The target is a TetR/AcrR family transcriptional regulator C-terminal domain-containing protein from Catenulispora pinisilvae.

Target sequence: MLDRTLGPVAKAEDLEAGFTAFGREFASEIARSAERAAVMRLMIAEGSHFPALLPTSSADRPTQRGLAARLAALDERGLLDVPDPDEAAEFLGLLVTGRVNNRSWYGAVHLDDAEIDRLVAGGVRIFLRAYARPAE

Starting binder: GISKEIIKQLVFLAAKVYLKYRPNSKEEYKKLMKIAIDMFIPGDDREYFDEVIDEIVDEVMKSSKSKDDDDDDDLIEEILEILERYQ

A model of the two together, with the target as the first chain:
Amino acid sequence: MLDRTLGPVAKAEDLEAGFTAFGREFASEIARSAERAAVMRLMIAEGSHFPALLPTSSADRPTQRGLAARLAALDERGLLDVPDPDEAAEFLGLLVTGRVNNRSWYGAVHLDDAEIDRLVAGGVRIFLRAYARPAE
Amino acid sequence: GISKEIIKQLVFLAAKVYLKYRPNSKEEYKKLMKIAIDMFIPGDDREYFDEVIDEIVDEVMKSSKSKDDDDDDDLIEEILEILERYQ
Repeated sequence: MLDRTLGPVAKAEDLEAGFTAFGREFASEIARSAERAAVMRLMIAEGSHFPALLPTSSADRPTQRGLAARLAALDERGLLDVPDPDEAAEFLGLLVTGRVNNRSWYGAVHLDDAEIDRLVAGGVRIFLRAYARPAE
Repeated sequence: GISKEIIKQLVFLAAKVYLKYRPNSKEEYKKLMKIAIDMFIPGDDREYFDEVIDEIVDEVMKSSKSKDDDDDDDLIEEILEILERYQ
């Protein structure tokens, strides 16, 4: 997912398309998999029985670590301004999936692709306003 | 080695998955467990979990009279007692 969507980003003009593609894939795996959504709701409802299996920080999740590394790389290349890549990765995840999860009740309510696209696009715009390095 | 605490919590997860979804086959049950584990367990540790998960799934299915039993605490405790004998 990360290499396919954010790997092609080479210039500032690629940022919106790359992050939108990432956001669509990331949000869609959660919103359109009935099994994954149901398991997520189970983990939320029953997680007090297995807290040691649950990450204590979003940075402990493999996807979040990979995203933080990608954001740091884009910062080093001068495309983003990311003083804290772990925090930025967390914000991107929240901005992309948080609205989808909230509006769908973690997959209990269907959202069509057009609505998911609108939510993702809004999250990506906010993220890039905060983290894209200004053009000279 | 996976710690006793982690094994206990995997048994809780497995029992909750089984009671909620009532999978008809070991293959279906392992698919659901993989979905749960992939969400939260780092990839580096997944090899250790594969063998343990297979054993837990076997024990849950053997111990379960599951079609008519709604008491998941009894099922979980029975499975933990069996797994403790293997440690």

Every structure and binding outcome here is a computed prediction, with no experimental measurement behind it.

## Trial 1: I35R and F40Y

Does pairing I35R with F40Y weaken or strengthen binding?

Prediction: It weakens binding greatly. In the starting baseline, binder Ile35 rests against target Glu35, Arg36 and Val39, and binder Phe40 against target Met40, Met43, Leu54 and Pro55. The variant cannot be placed reliably. Added charge or polarity may disturb these largely hydrophobic contacts, but neither edit can be singled out.

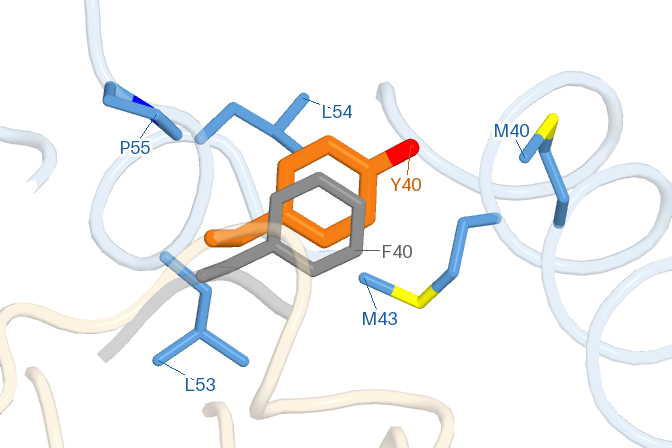
F40Y near target Met40, Met43 and Leu53 to Pro55, with the old side chain gray, the new one orange and target residues blue. These views use one predicted model apiece and draw its polar contacts as dashes; a bond that most other predictions lack is treated as absent in the text.

## Trial 2: M39D

Is binding diminished in the M39D variant?

Prediction: No; it is enhanced. Binder Met39 lies against target Val39 and Met40, whereas Asp39 only grazes target Pro55 and Asp60 to Thr63. Elsewhere on the binder, Asp38 gains a salt bridge to target Arg36, Ala36 reaches target Met43, and Phe40 shifts to target Leu53. The benefit may come from this resettling. M39D enters the baseline.

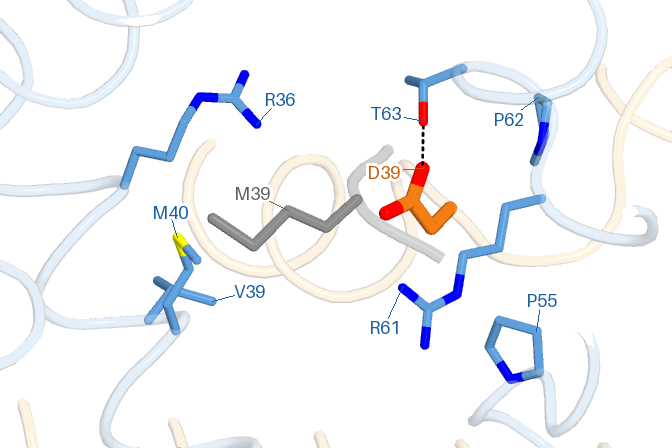
M39D with target Arg36, Val39, Met40, Pro55 and Arg61 to Thr63.

## Trial 3: K16Y

What happens to binding if we go with K16Y?

Prediction: It gets much weaker. Binder Lys16 forms a salt bridge with target Glu46, which neutral tyrosine cannot do. With no dependable model of the new complex, however, the cause remains uncertain. The baseline stands.

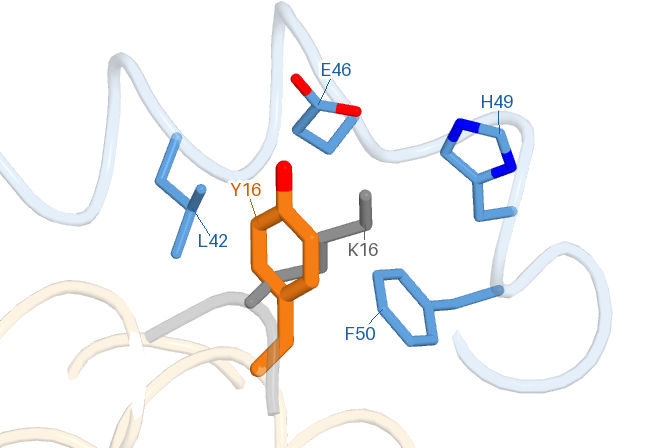
K16Y with target Leu42, Glu46, His49 and Phe50.

## Trial 4: L10M, L32F and F40H

Do L10M, L32F and F40H together make this a weaker binder?

Prediction: Yes, weaker. On the binder, Met10 keeps leucine's contact with target Leu53, Phe32 adds target Glu35 to its Val39 contact, and His40 hydrogen-bonds to the target's Leu53 backbone. However, binder Ile6 leaves target Leu53, and binder Asp38 loses its bridge to target Arg36. These losses may outweigh the gains, and all three edits are dropped.

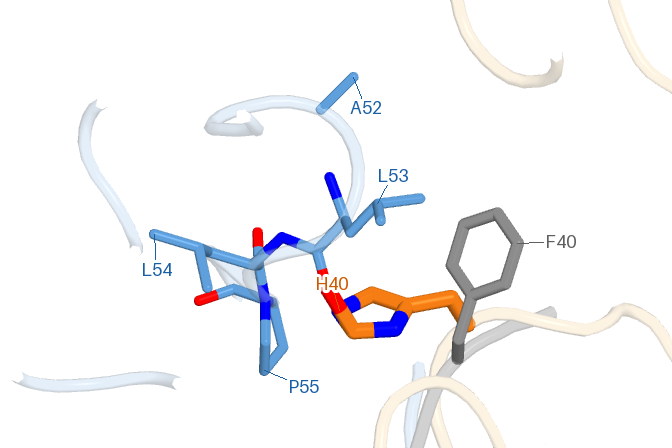
F40H with target Ala52 to Pro55.

## Trial 5: D39E

Does D39E cost us anything in binding?

Prediction: Yes, it costs some binding. Where binder Asp39 makes only glancing contact, the longer Glu39 forms salt bridges with target Arg36 and Arg61, plus a backbone hydrogen bond to the latter. Binder Asp38 loses its own bridge to target Arg36, suggesting that the neighbouring acids compete. Asp39 stays.

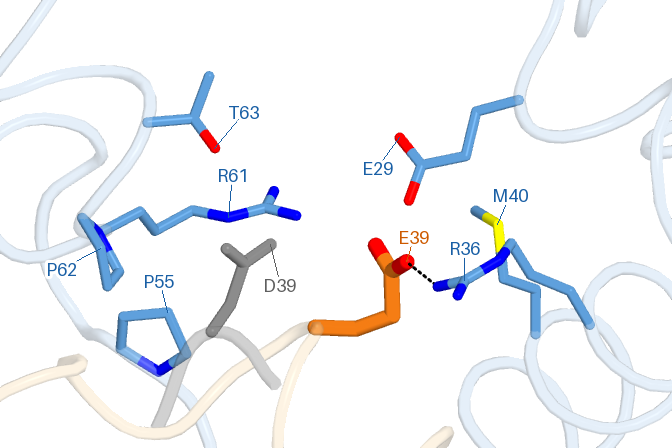
D39E with target Arg36, Arg61, Pro62 and Thr63.

## Trial 6: V17I

Is V17I deleterious to binding?

Prediction: No, it is about neutral. Binder Val17, in the first helix, sits against target Leu42, while Ile17 only brushes it. The extra carbon apparently finds nothing useful to fill, so the baseline keeps valine.

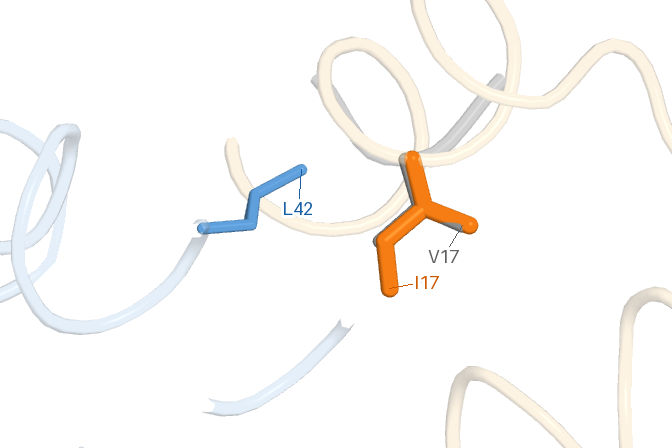
V17I beside target Leu42.

## Trial 7: Y21L and D38E

Does combining Y21L with D38E weaken or strengthen binding?

Prediction: It strengthens binding. Binder Leu21 gives up tyrosine's hydrogen bond to the target's Ala38 backbone, but keeps contact with target Ala38 and Leu42 and adds Val39. Binder Glu38 only skims target Arg36, where aspartate made a salt bridge. Leucine plausibly suits this nonpolar helix face, though its effect is not isolated. Both edits join the baseline.

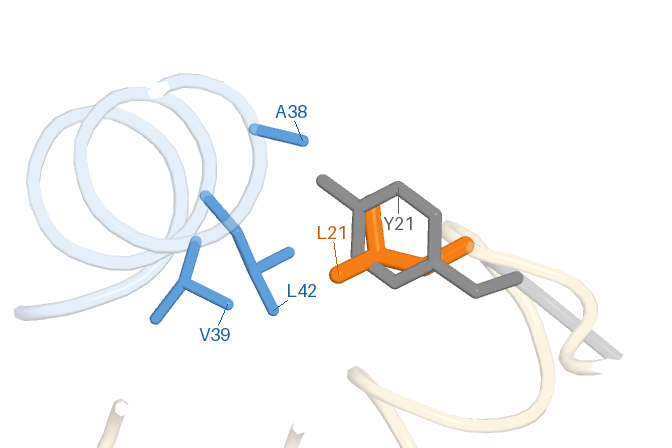
Y21L with target Ala38, Val39 and Leu42.

## Trial 8: K16R

Is binding diminished in the K16R variant?

Prediction: No, it is essentially undiminished. Like lysine, binder Arg16 lies along target Leu42 and makes a salt bridge with target Glu46. One long, positive side chain seems to serve as well as the other, and Lys16 remains.

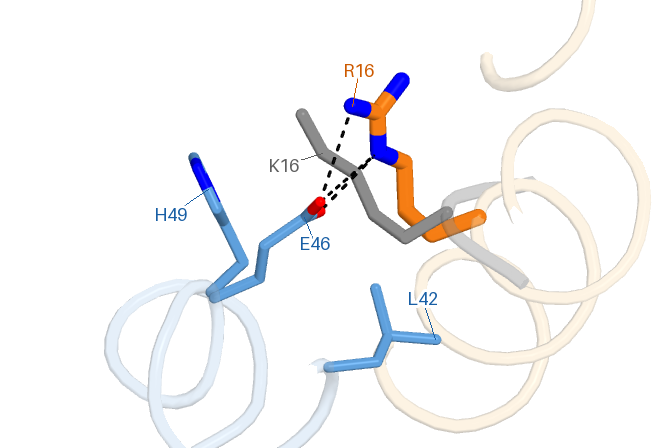
K16R with target Leu42, Glu46 and His49.

## Trial 9: Q9F

What happens to binding if we go with Q9F?

Prediction: Binding gets weaker. Binder Gln9 nestles among target Phe50, Ala52 and Leu53, hydrogen-bonding to the Ala52 backbone. Phe9 reaches target Met43 but cannot make that bond, and binder Ile6 and Leu13 also lose contacts. Glutamine probably helps position the first helix, and it stays.

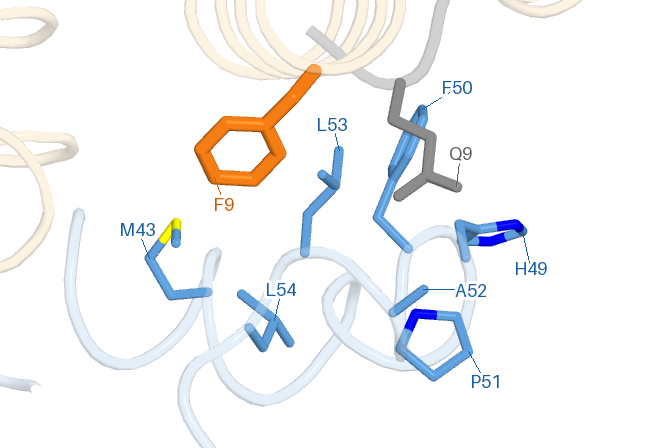
Q9F with target Met43 and His49 to Leu54.

## Trial 10: A36M

Does A36M make this a weaker binder?

Prediction: Yes, weaker. Binder Ala36, in the second helix, lightly touches target Val39 and Met43, and Met36 presses more fully against both. Yet binder Ile6 leaves target Ala52 and Leu53, and binder Lys16 loses its bridge to target Glu46. The added bulk may displace the first helix. Alanine is retained.

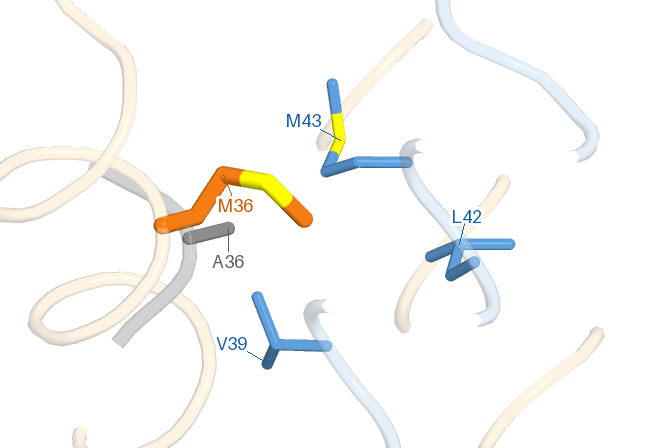
A36M with target Val39, Leu42 and Met43.

## Trial 11: F12S

Does F12S cost us anything in binding?

Prediction: No real cost; binding holds. Binder Phe12 only grazes target His49, and Ser12 is similarly peripheral to target His49 and Phe50. The aromatic ring appears dispensable, but without a gain the baseline is unchanged.

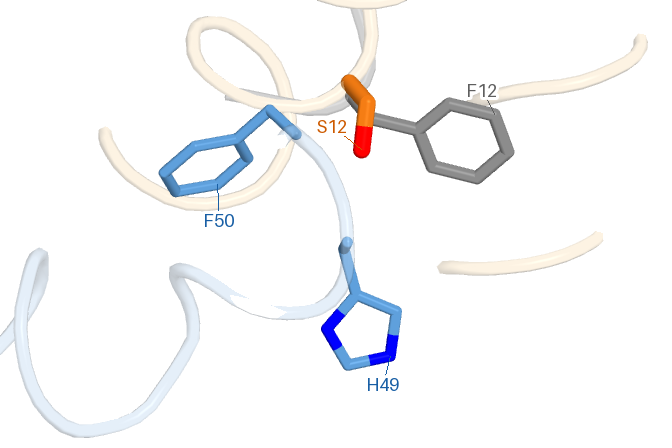
F12S with target His49 and Phe50.

## Trial 12: Q9R, L21F and L32W

Is the combination of Q9R, L21F and L32W deleterious to binding?

Prediction: Yes, severely. Binder Arg9 hydrogen-bonds to the backbone of target His49 instead of Ala52 and loses contact with target Phe50. Binder Phe21 loses leucine's contact with target Leu42, while binder Trp32 meets the same target Glu35 and Val39 as before. The larger side chains may fit poorly, though their effects cannot be separated. None is kept.

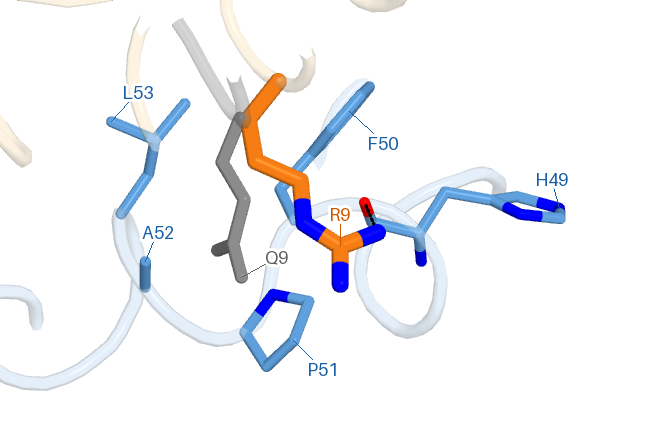
Q9R with target His49 to Leu53.

## Trial 13: F40N and P42A

Does pairing F40N with P42A weaken or strengthen binding?

Prediction: Neither; it is roughly steady. Binder Asn40 keeps target Met43 but loses phenylalanine's contacts with target Leu54 and Pro55. In the binder's loop, Pro42 has no lasting contact, whereas Ala42 meets target Pro55 and forms a backbone hydrogen bond with target Leu53, something proline cannot donate. Gains and losses may cancel. The baseline stands.

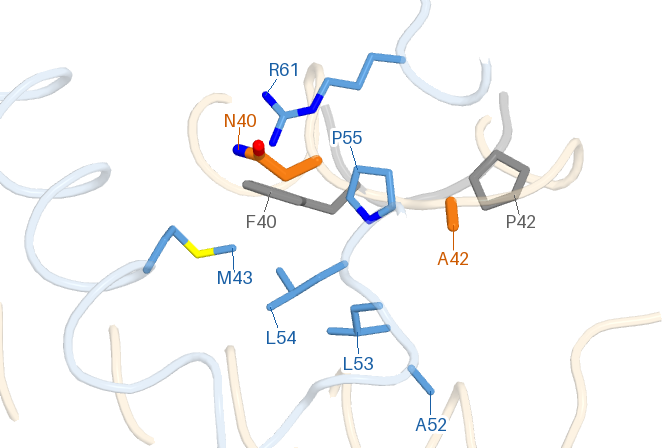
F40N and P42A with target Met43, Ala52 to Pro55 and Arg61.

## Trial 14: A36P and E38R

Is binding diminished in the variant with A36P and E38R?

Prediction: Yes, greatly diminished. Binder Ala36 sits near target Val39 and Met43, and binder Glu38 near target Arg36, but the variant yields no trustworthy arrangement. Proline could distort the second helix, and arginine could repel target Arg36. Either or both may be responsible, and neither is kept.

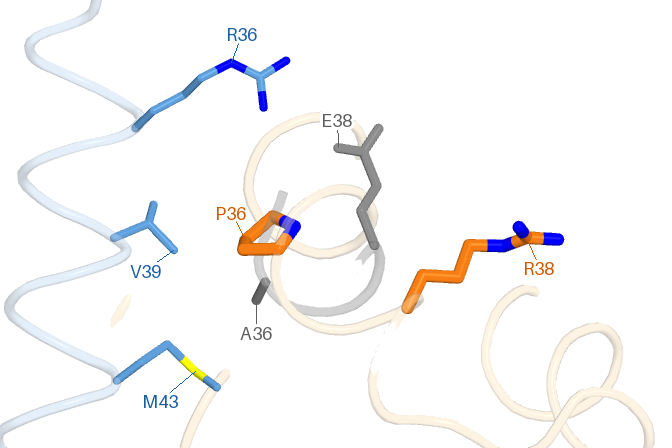
A36P and E38R with target Arg36, Val39 and Met43.

## Trial 15: F12A, K16Y and E28Q

What happens to binding if we go with F12A, K16Y and E28Q?

Prediction: It improves. Binder Tyr16 trades lysine's salt bridge to target Glu46 for a hydrogen bond to target His49, while still lying against target Leu42 and Glu46. Binder Ala12, like phenylalanine, stays peripheral. Binder Gln28 hydrogen-bonds to target Glu35, replacing a close approach of like charges.

K16Y alone fared badly on an earlier baseline, so context matters. Ala12 may make room for the ring, but no variant separates the contributions. All three edits enter the baseline.

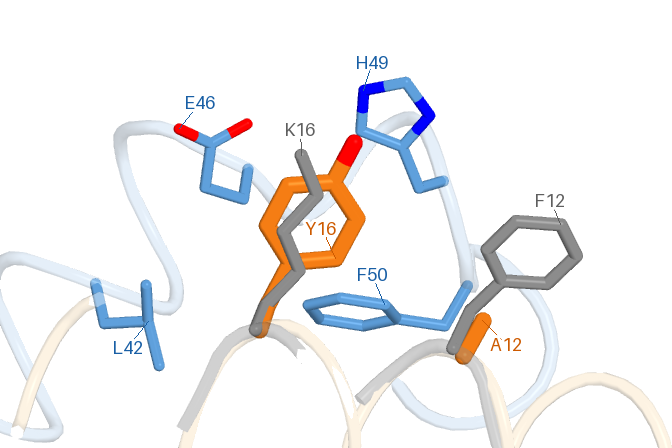
K16Y and F12A with target Leu42, Glu46, His49 and Phe50.

## Trial 16: L21E, K31V and E38I

Do L21E, K31V and E38I together make this a weaker binder?

Prediction: Yes, far weaker. Binder Glu21 keeps only target Val39 from leucine's nonpolar patch. Binder Val31 loses lysine's salt bridge to target Glu35, and binder Ile38 loses the bridge that glutamate makes to target Arg36 in this baseline. Binder Tyr16 also leaves target His49. These mismatches probably add up, and the edits are dropped.

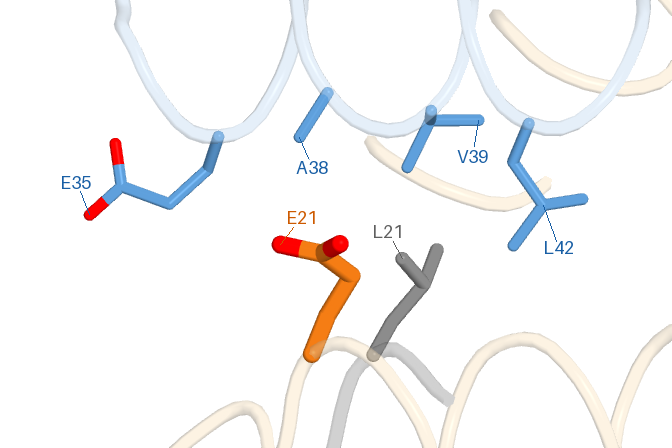
L21E with target Glu35, Ala38, Val39 and Leu42.

## What this target wants

The best design comes from trial 15 and carries F12A, K16Y, Y21L, E28Q, D38E and M39D. It is predicted to bind far better than the start, with a confidently modelled interface.

Final binder: GISKEIIKQLVALAAYVYLKLRPNSKEQYKKLMKIAIEDFIPGDDREYFDEVIDEIVDEVMKSSKSKDDDDDDDLIEEILEILERYQ

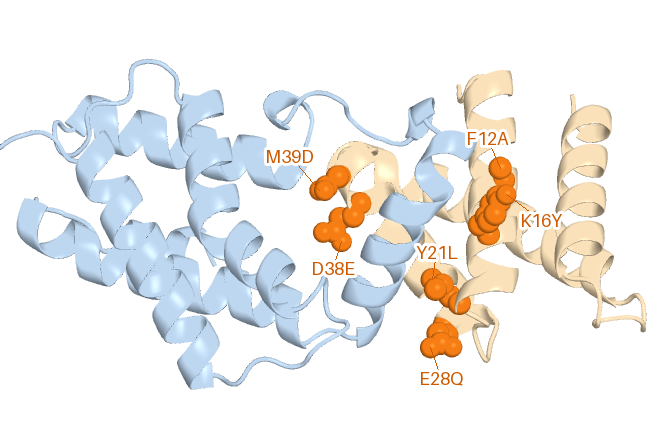
The final complex, with the target pale blue, the binder pale orange and side chains that differ from the start as orange spheres.

The predictions favor a hydrophobic core shared by two binder helices. Binder Leu10, Leu13 and Phe40 cover target Leu53, while binder Val17, Leu21, Leu32 and Ile35 cover the face bearing target Val39 and Leu42. Small binder Ala36 sits against target Met43.

Around this core, they favor matched polar partners: binder Gln9 for the target's Ala52 backbone, neutral Gln28 and positive Lys31 for target Glu35, and an acid at binder position 38 for target Arg36. Binder position 39 does best with short aspartate. Position 16 accepts lysine or arginine facing target Glu46, or tyrosine reaching target His49, which succeeds here only in a design that also has Ala12 and Gln28.

The predictions disfavor bulky replacements at binder positions 9 and 36 and lengthening Asp39. Less certainly, because those edits came in groups, they argue against charge in the hydrophobic core, proline in the second helix and a positive residue facing target Arg36.